Substitutions in a minibinder against an Allokutzneria SMI1/KNR4 protein

This site on an Allokutzneria protein of the SMI1/KNR4 family (SUKH-1) poses a mixed chemical problem. Its loops and strands present hydrophobic side chains among charged residues and exposed backbone groups, so a binder has to cover the greasy parts without stranding the polar ones.

Target sequence: MRAPATARELLPPATEADVRAAERALGRRLPKELHDWWASCGGGLHPVLPHGYIPYRPVGSVSAWREWSRRHATGPQADVPAGSPGAGWHPWFVPIATDGGDHDLVVDLRPGPLHGCLFAFSHTWGVAHPPEWEGLAALLGGVADALETGGRIGRYHPATTRGGMLIWKL

Starting binder, 72 residues: VEEELRKVAKQLGFSEEDFEKLLKVLKERKINPEKVYKFMRAIVKNYNEAGNPPLLPYSSEDFIEIVVDRFS

Backbone model:
Amino acid sequence: MRAPATARELLPPATEADVRAAERALGRRLPKELHDWWASCGGGLHPVLPHGYIPYRPVGSVSAWREWSRRHATGPQADVPAGSPGAGWHPWFVPIATDGGDHDLVVDLRPGPLHGCLFAFSHTWGVAHPPEWEGLAALLGGVADALETGGRIGRYHPATTRGGMLIWKL
Amino acid sequence: VEEELRKVAKQLGFSEEDFEKLLKVLKERKINPEKVYKFMRAIVKNYNEAGNPPLLPYSSEDFIEIVVDRFS
Repeated sequence: MRAPATARELLPPATEADVRAAERALGRRLPKELHDWWASCGGGLHPVLPHGYIPYRPVGSVSAWREWSRRHATGPQADVPAGSPGAGWHPWFVPIATDGGDHDLVVDLRPGPLHGCLFAFSHTWGVAHPPEWEGLAALLGGVADALETGGRIGRYHPATTRGGMLIWKL
Repeated sequence: VEEELRKVAKQLGFSEEDFEKLLKVLKERKINPEKVYKFMRAIVKNYNEAGNPPLLPYSSEDFIEIVVDRFS
């Protein structure tokens, strides 16, 4: 199934300069799949990702990162690999989408076998465990497959409003 | 919270009539208007940072349907 209105819900591609500025501000090289995502679309105006996440623009990810870092003024945690549970914010977390409420979807850039995994970070509960996706490529591939087939990604399946806007149902 | 919600709804292109429909739905479904405000603010932030005009690419009725699905 395709959601014909979904293309109207995405922003134009981000510039290379915007993505590089985000890397400089974050102090981290970003994964190839995030570069590829932003080169394809520069974020979203609608919760186009499962759970109802609205993708950030590059500058939006930096802003969210600064806000999380400020609110959760954490010192360095011990050498904790990517994907590990915990209540604290880590500066190597990169927020890539928001649910407009308590959660951001985060790419975990800490070292280890789960480097690049995705999890929800909550203002209330911190790091959700286990990580929901192996990485952004896995998430986006699953979204594409679900949209083409009408099948599920995780517990979610694609549906539309009467006007053809994408929603993700349980 | 209602006045803040009205302001952000106008940024998203709601008429006063459509906003009153939204409020009615929120009351009928017992949806917390603070959650809807935060959700609308997240959309407005991405839209404004893109430099586009403040019009949604979909109708207020579609938006209300999304709110009900998400927050009911």

The binder meets the site with helix 3, helix 4 and the loop between them. All structures and outcomes here are computed predictions, and none has been checked by experiment. Each round modifies the parent, meaning the best design so far.

1. E49K, in binder helix 3, leaves predicted binding about the same. The glutamate's salt bridge and packing with target R57 disappear, but its backbone hydrogen bond to R57 survives, and binder N46 gains another. These backbone bonds may cushion the charge reversal. The parent is retained.

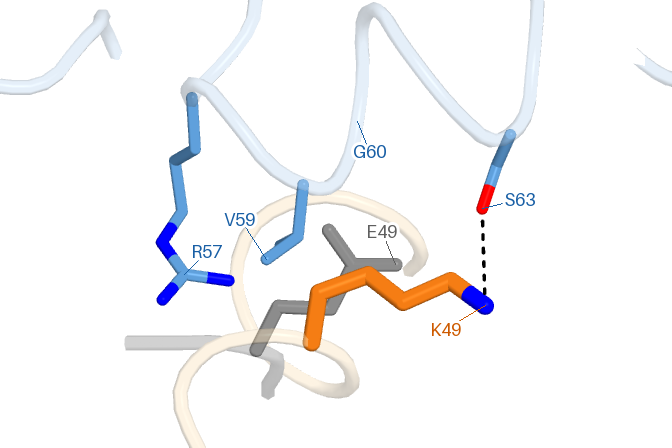
E49K beside target R57, V59 and G60, with the old side chain gray, the new one orange and target residues blue. Throughout, dashed lines are the polar contacts of just the one model drawn; the text goes by what most predictions agree on, which may be fewer bonds.

2. I43L, also in helix 3, makes no appreciable difference in silico. Isoleucine only grazes target L45 and I54, whereas leucine rests against I54. Rearranging the same hydrophobic bulk apparently offers little here, and I43 stays.

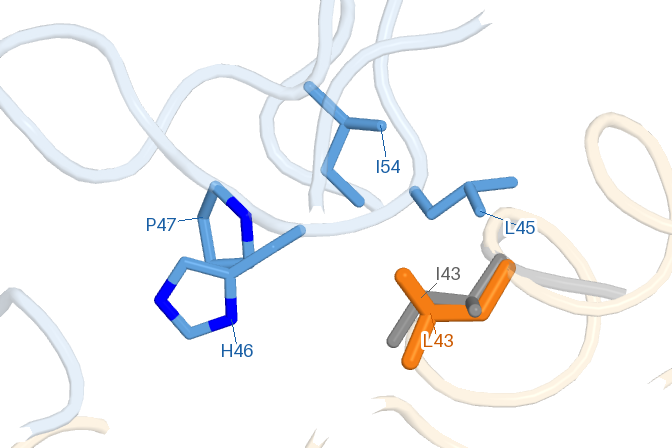
I43L with target L45, H46, P47 and I54.

3. With E49D, the design again performs much like its parent in silico. The shorter acid gives up all of glutamate's contacts with target R57 and merely brushes V59. As in round 1, the salt bridge seems dispensable, though nothing is gained and E49 remains.

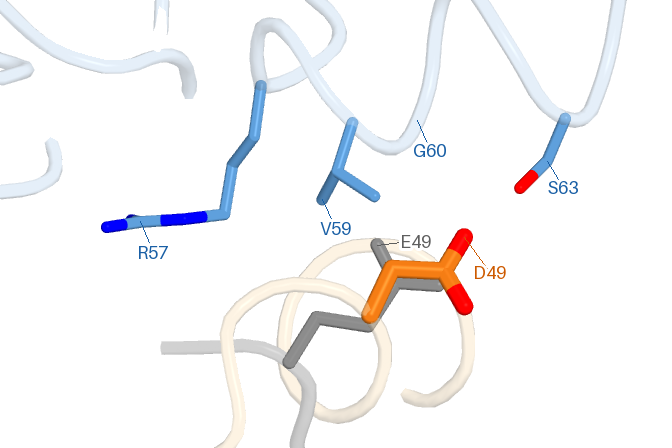
E49D near target R57, V59 and G60.

4. N46Q, in helix 3, is predicted to boost binding. Both amides hydrogen-bond to the backbone of target G44 and P55, but glutamine also lies against Y56. Its extra methylene plausibly adds packing while keeping the polar partners satisfied. This design becomes the parent.

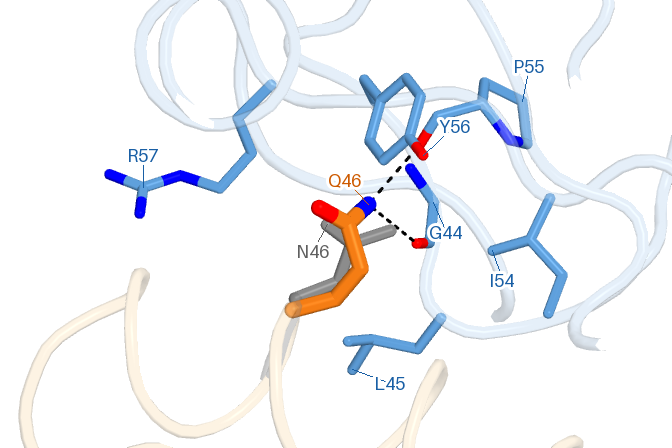
N46Q among target G44, P55, Y56 and their neighbours.

5. When N48E in helix 3 is combined with D69N in helix 4, the modelled interface improves. Position 48 has no persistent target contact before or after. Position 69 trades a salt bridge with target K169 for packing against I167 and a hydrogen bond to the W168 backbone, a natural role for a neutral amide beside a strand. Elsewhere, binder Q46 gains contact with target I54, binder Y47 hydrogen-bonds to target H46, and binder R70 forms a salt bridge with target D99, while binder F39 and I66 lose some packing. D69N makes the more visible change, but neither substitution is tried alone. Both are carried forward.

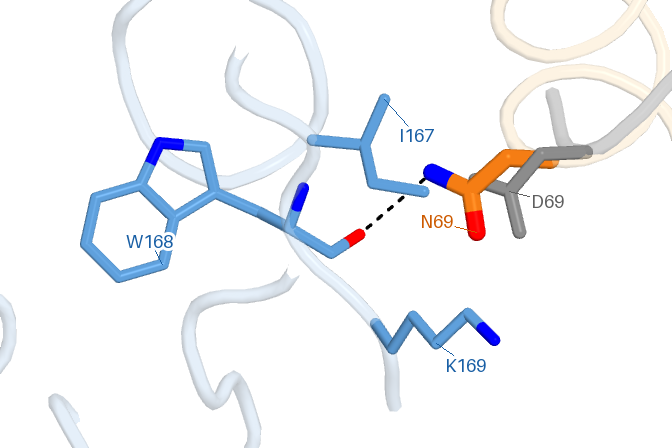
D69N alongside target I167, W168 and K169.

6. The helix 4 pair D62L and R70I underperforms severely in silico. In the parent, D62 hydrogen-bonds to target T161 and the G163 backbone and touches M165, while R70 engages both the charge and the backbone of target D99. Aliphatic side chains cannot supply those polar bonds. The variant cannot be placed reliably on the target and is dropped; this round alone cannot apportion the damage.

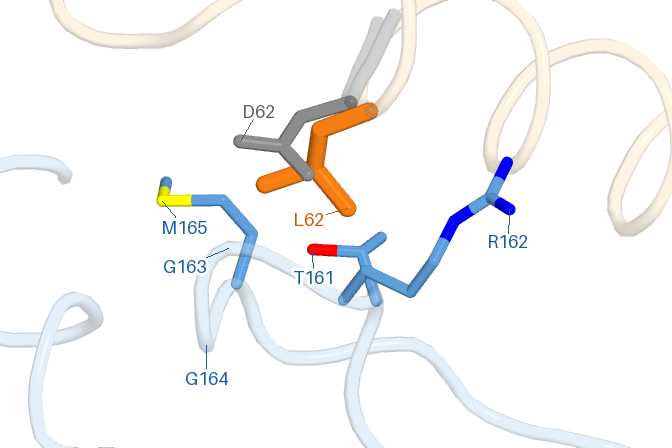
D62L, laid onto the earlier design's pose, near target T161, G163 and M165.

7. D62Y alone is expected to give a far weaker binder. Again no trustworthy binding geometry emerges. The compact carboxylate probably fits the target's turn around T161 and G163 in a way that a bulky phenol cannot, despite its hydroxyl. D62 stays.

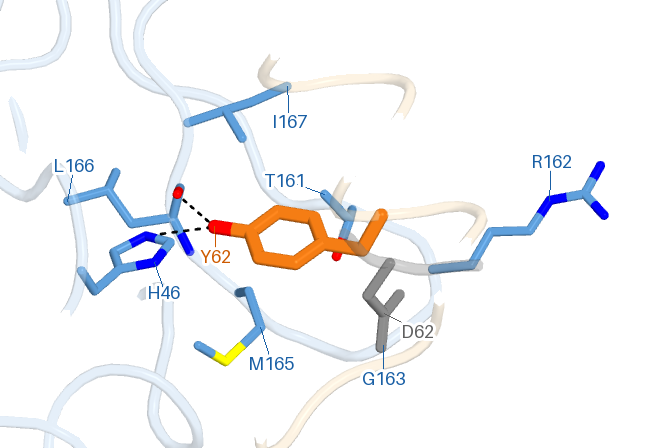
D62Y with target H46, T161, G163, M165 and I167.

8. I66L, in helix 4, outperforms the parent by a wide margin in silico. Isoleucine contacts only target I167, whereas leucine reaches P47, M165 and I167 together. Moving the branch one carbon outward seems to let the same volume fit this hydrophobic patch better. Binder I43, P53 and L56 also gain packing against target P47, L45 and E9, respectively, although binder A50 leaves target L11 and binder Y58 loses its hydrogen bond to target H46. The variant is the new parent.

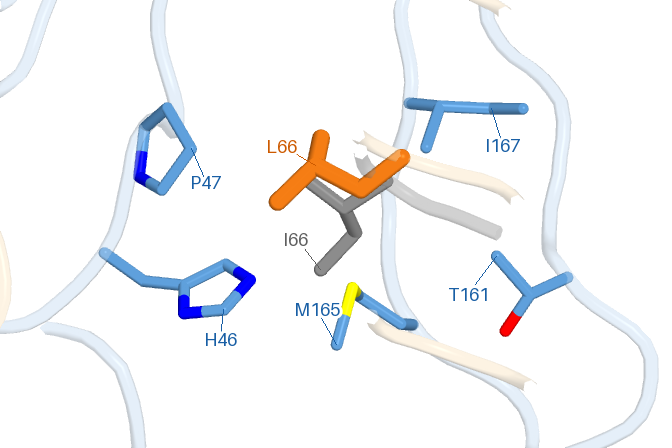
I66L amid target P47, M165 and I167.

9. E49Q is predicted to diminish binding and is set aside. Glutamine keeps the backbone hydrogen bond to target R57 and even adds packing there, while binder P53 loses contact with target L45. Removing a negative charge near arginine might matter, but the earlier tolerance of lysine cautions against that reading. The local contacts do not explain the decline.

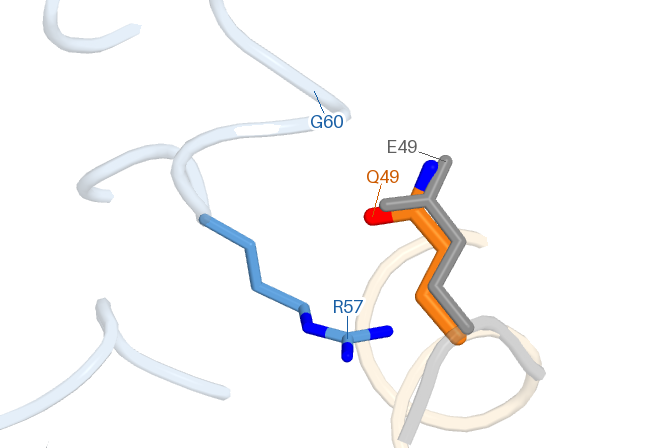
E49Q next to target R57 and G60.

10. With P54A and P57G in the binder's loop, the modelled interface deteriorates. Neither residue at 54 holds a lasting target contact. At 57, glycine loses proline's packing against target R8, which binder Y58 now touches, and binder P53 again leaves target L45. Prolines restrict the backbone, so removing two may loosen the loop, though their contributions cannot be separated. Both prolines are kept.

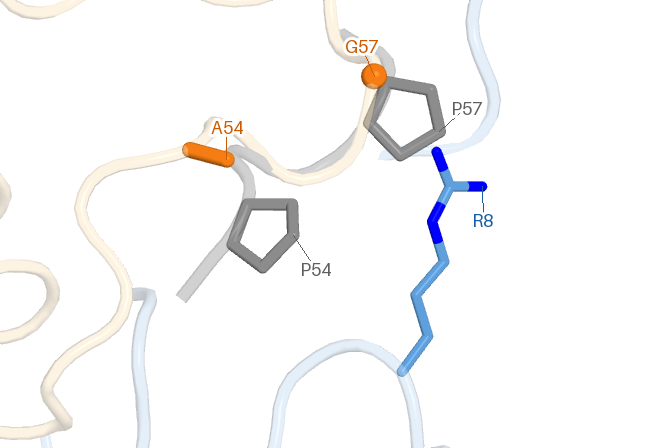
P57G and P54A, shown with target R8.

11. N69W sharply diminishes predicted binding. Locally it looks attractive, since tryptophan retains the bond to the target W168 backbone and spreads across I167, W168 and K169. However, binder I43, P53 and L56 all lose the contacts gained in round 8. Accommodating the indole may shift the binder at the expense of distant packing, and N69 remains.

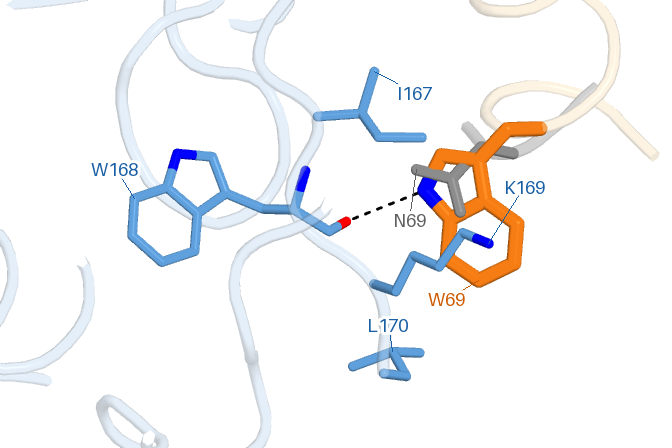
N69W against target I167, W168 and K169.

12. E49D, now tried on the L66 parent, underperforms in silico. Both acids make the same backbone hydrogen bond to target R57, so the contacts offer no explanation. The substitution was neutral in round 3, showing that tolerance can depend on the rest of the design. The parent stands.

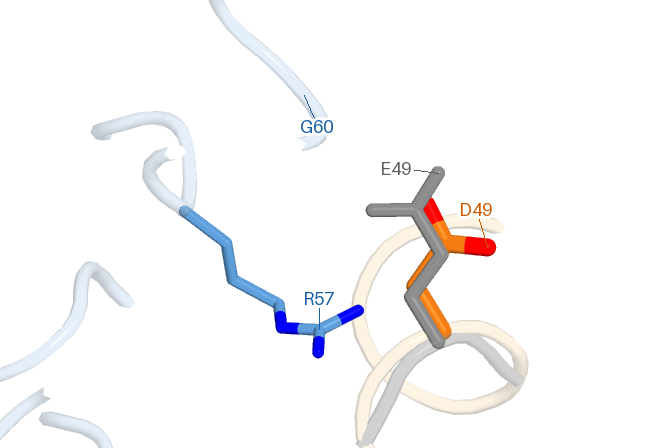
E49D beside target R57 and G60.

13. Combining E49Q with R70L is expected to make a much weaker binder. Q49 behaves as in round 9. Leucine at 70 forfeits the salt bridge and hydrogen bond to target D99 and only skims H51 and G52, while binder I43 and Y58 lose packing against target P47 and H46. Because E49Q alone costs less, losing the arginine probably accounts for the additional damage. Neither substitution is kept.

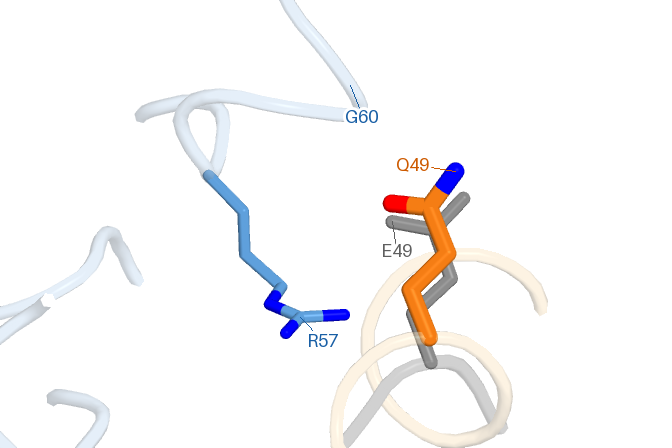
E49Q with target R57 and G60.

14. E49Q together with D62H greatly underperforms the parent in silico. The complex is too uncertain for new contacts to be assigned. The milder effect of E49Q alone points to the histidine, whose larger, mostly neutral ring is unlikely to reproduce aspartate's bonds to target T161 and G163. The pair is discarded.

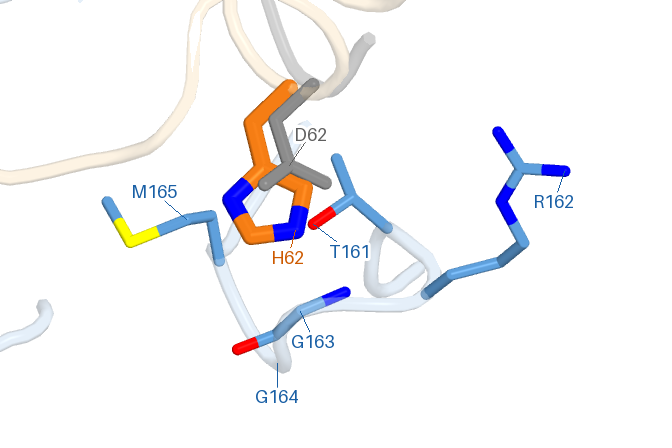
D62H near target T161, R162 and G163.

15. D62A is predicted to diminish binding drastically. It too leaves the binder's placement unresolved, and is not adopted. Alanine is too small for crowding to be a likely cause, so the simplest inference covering all four replacements is that the target's turn needs aspartate's hydrogen bonds.

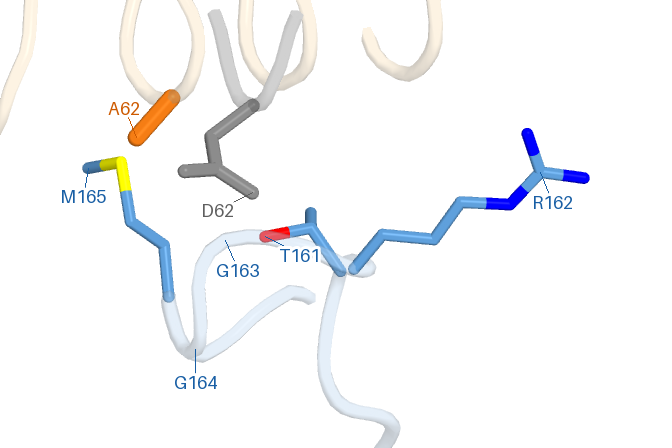
D62A alongside target T161, G163 and M165.

The best design overall is the one from round 8, carrying N46Q, N48E, I66L and D69N. It far outperforms the starting binder in silico, and its interface is predicted with confidence.

Final sequence: VEEELRKVAKQLGFSEEDFEKLLKVLKERKINPEKVYKFMRAIVKQYEEAGNPPLLPYSSEDFIELVVNRFS

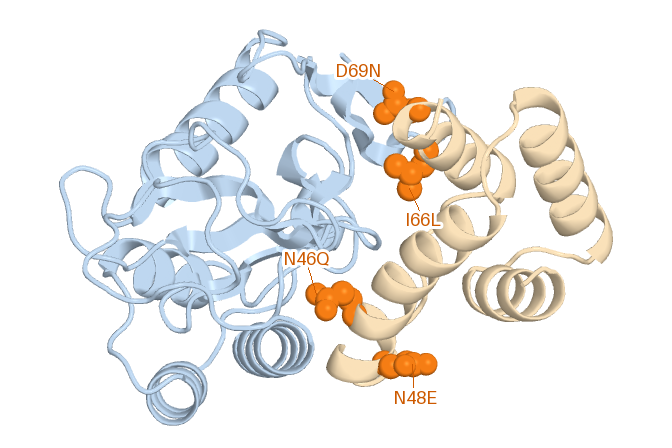
The whole final complex, with the target pale blue, the binder pale orange and side chains that differ from the start as orange spheres.

For this target, the predictions favor hydrophobic packing flanked by well-placed polar groups. On binder helix 4, that means leucine at 66 against target P47, M165 and I167, with binder F63 covering target H46 and M165. Around them, the preferred residues are aspartate at 62 for target T161 and G163, arginine at 70 for target D99, and a small amide at 69 for the target W168 backbone. On helix 3, glutamine at 46 bridges the backbone of target G44 and P55, while binder F39, I43 and Y47 cover target P47 and L45. The predictions also favor keeping glutamate at 49 in the final setting, for reasons that remain unclear. They argue against replacing D62, making position 70 aliphatic, removing P54 and P57 together, or putting tryptophan at 69, where extra local contact comes with lost packing elsewhere.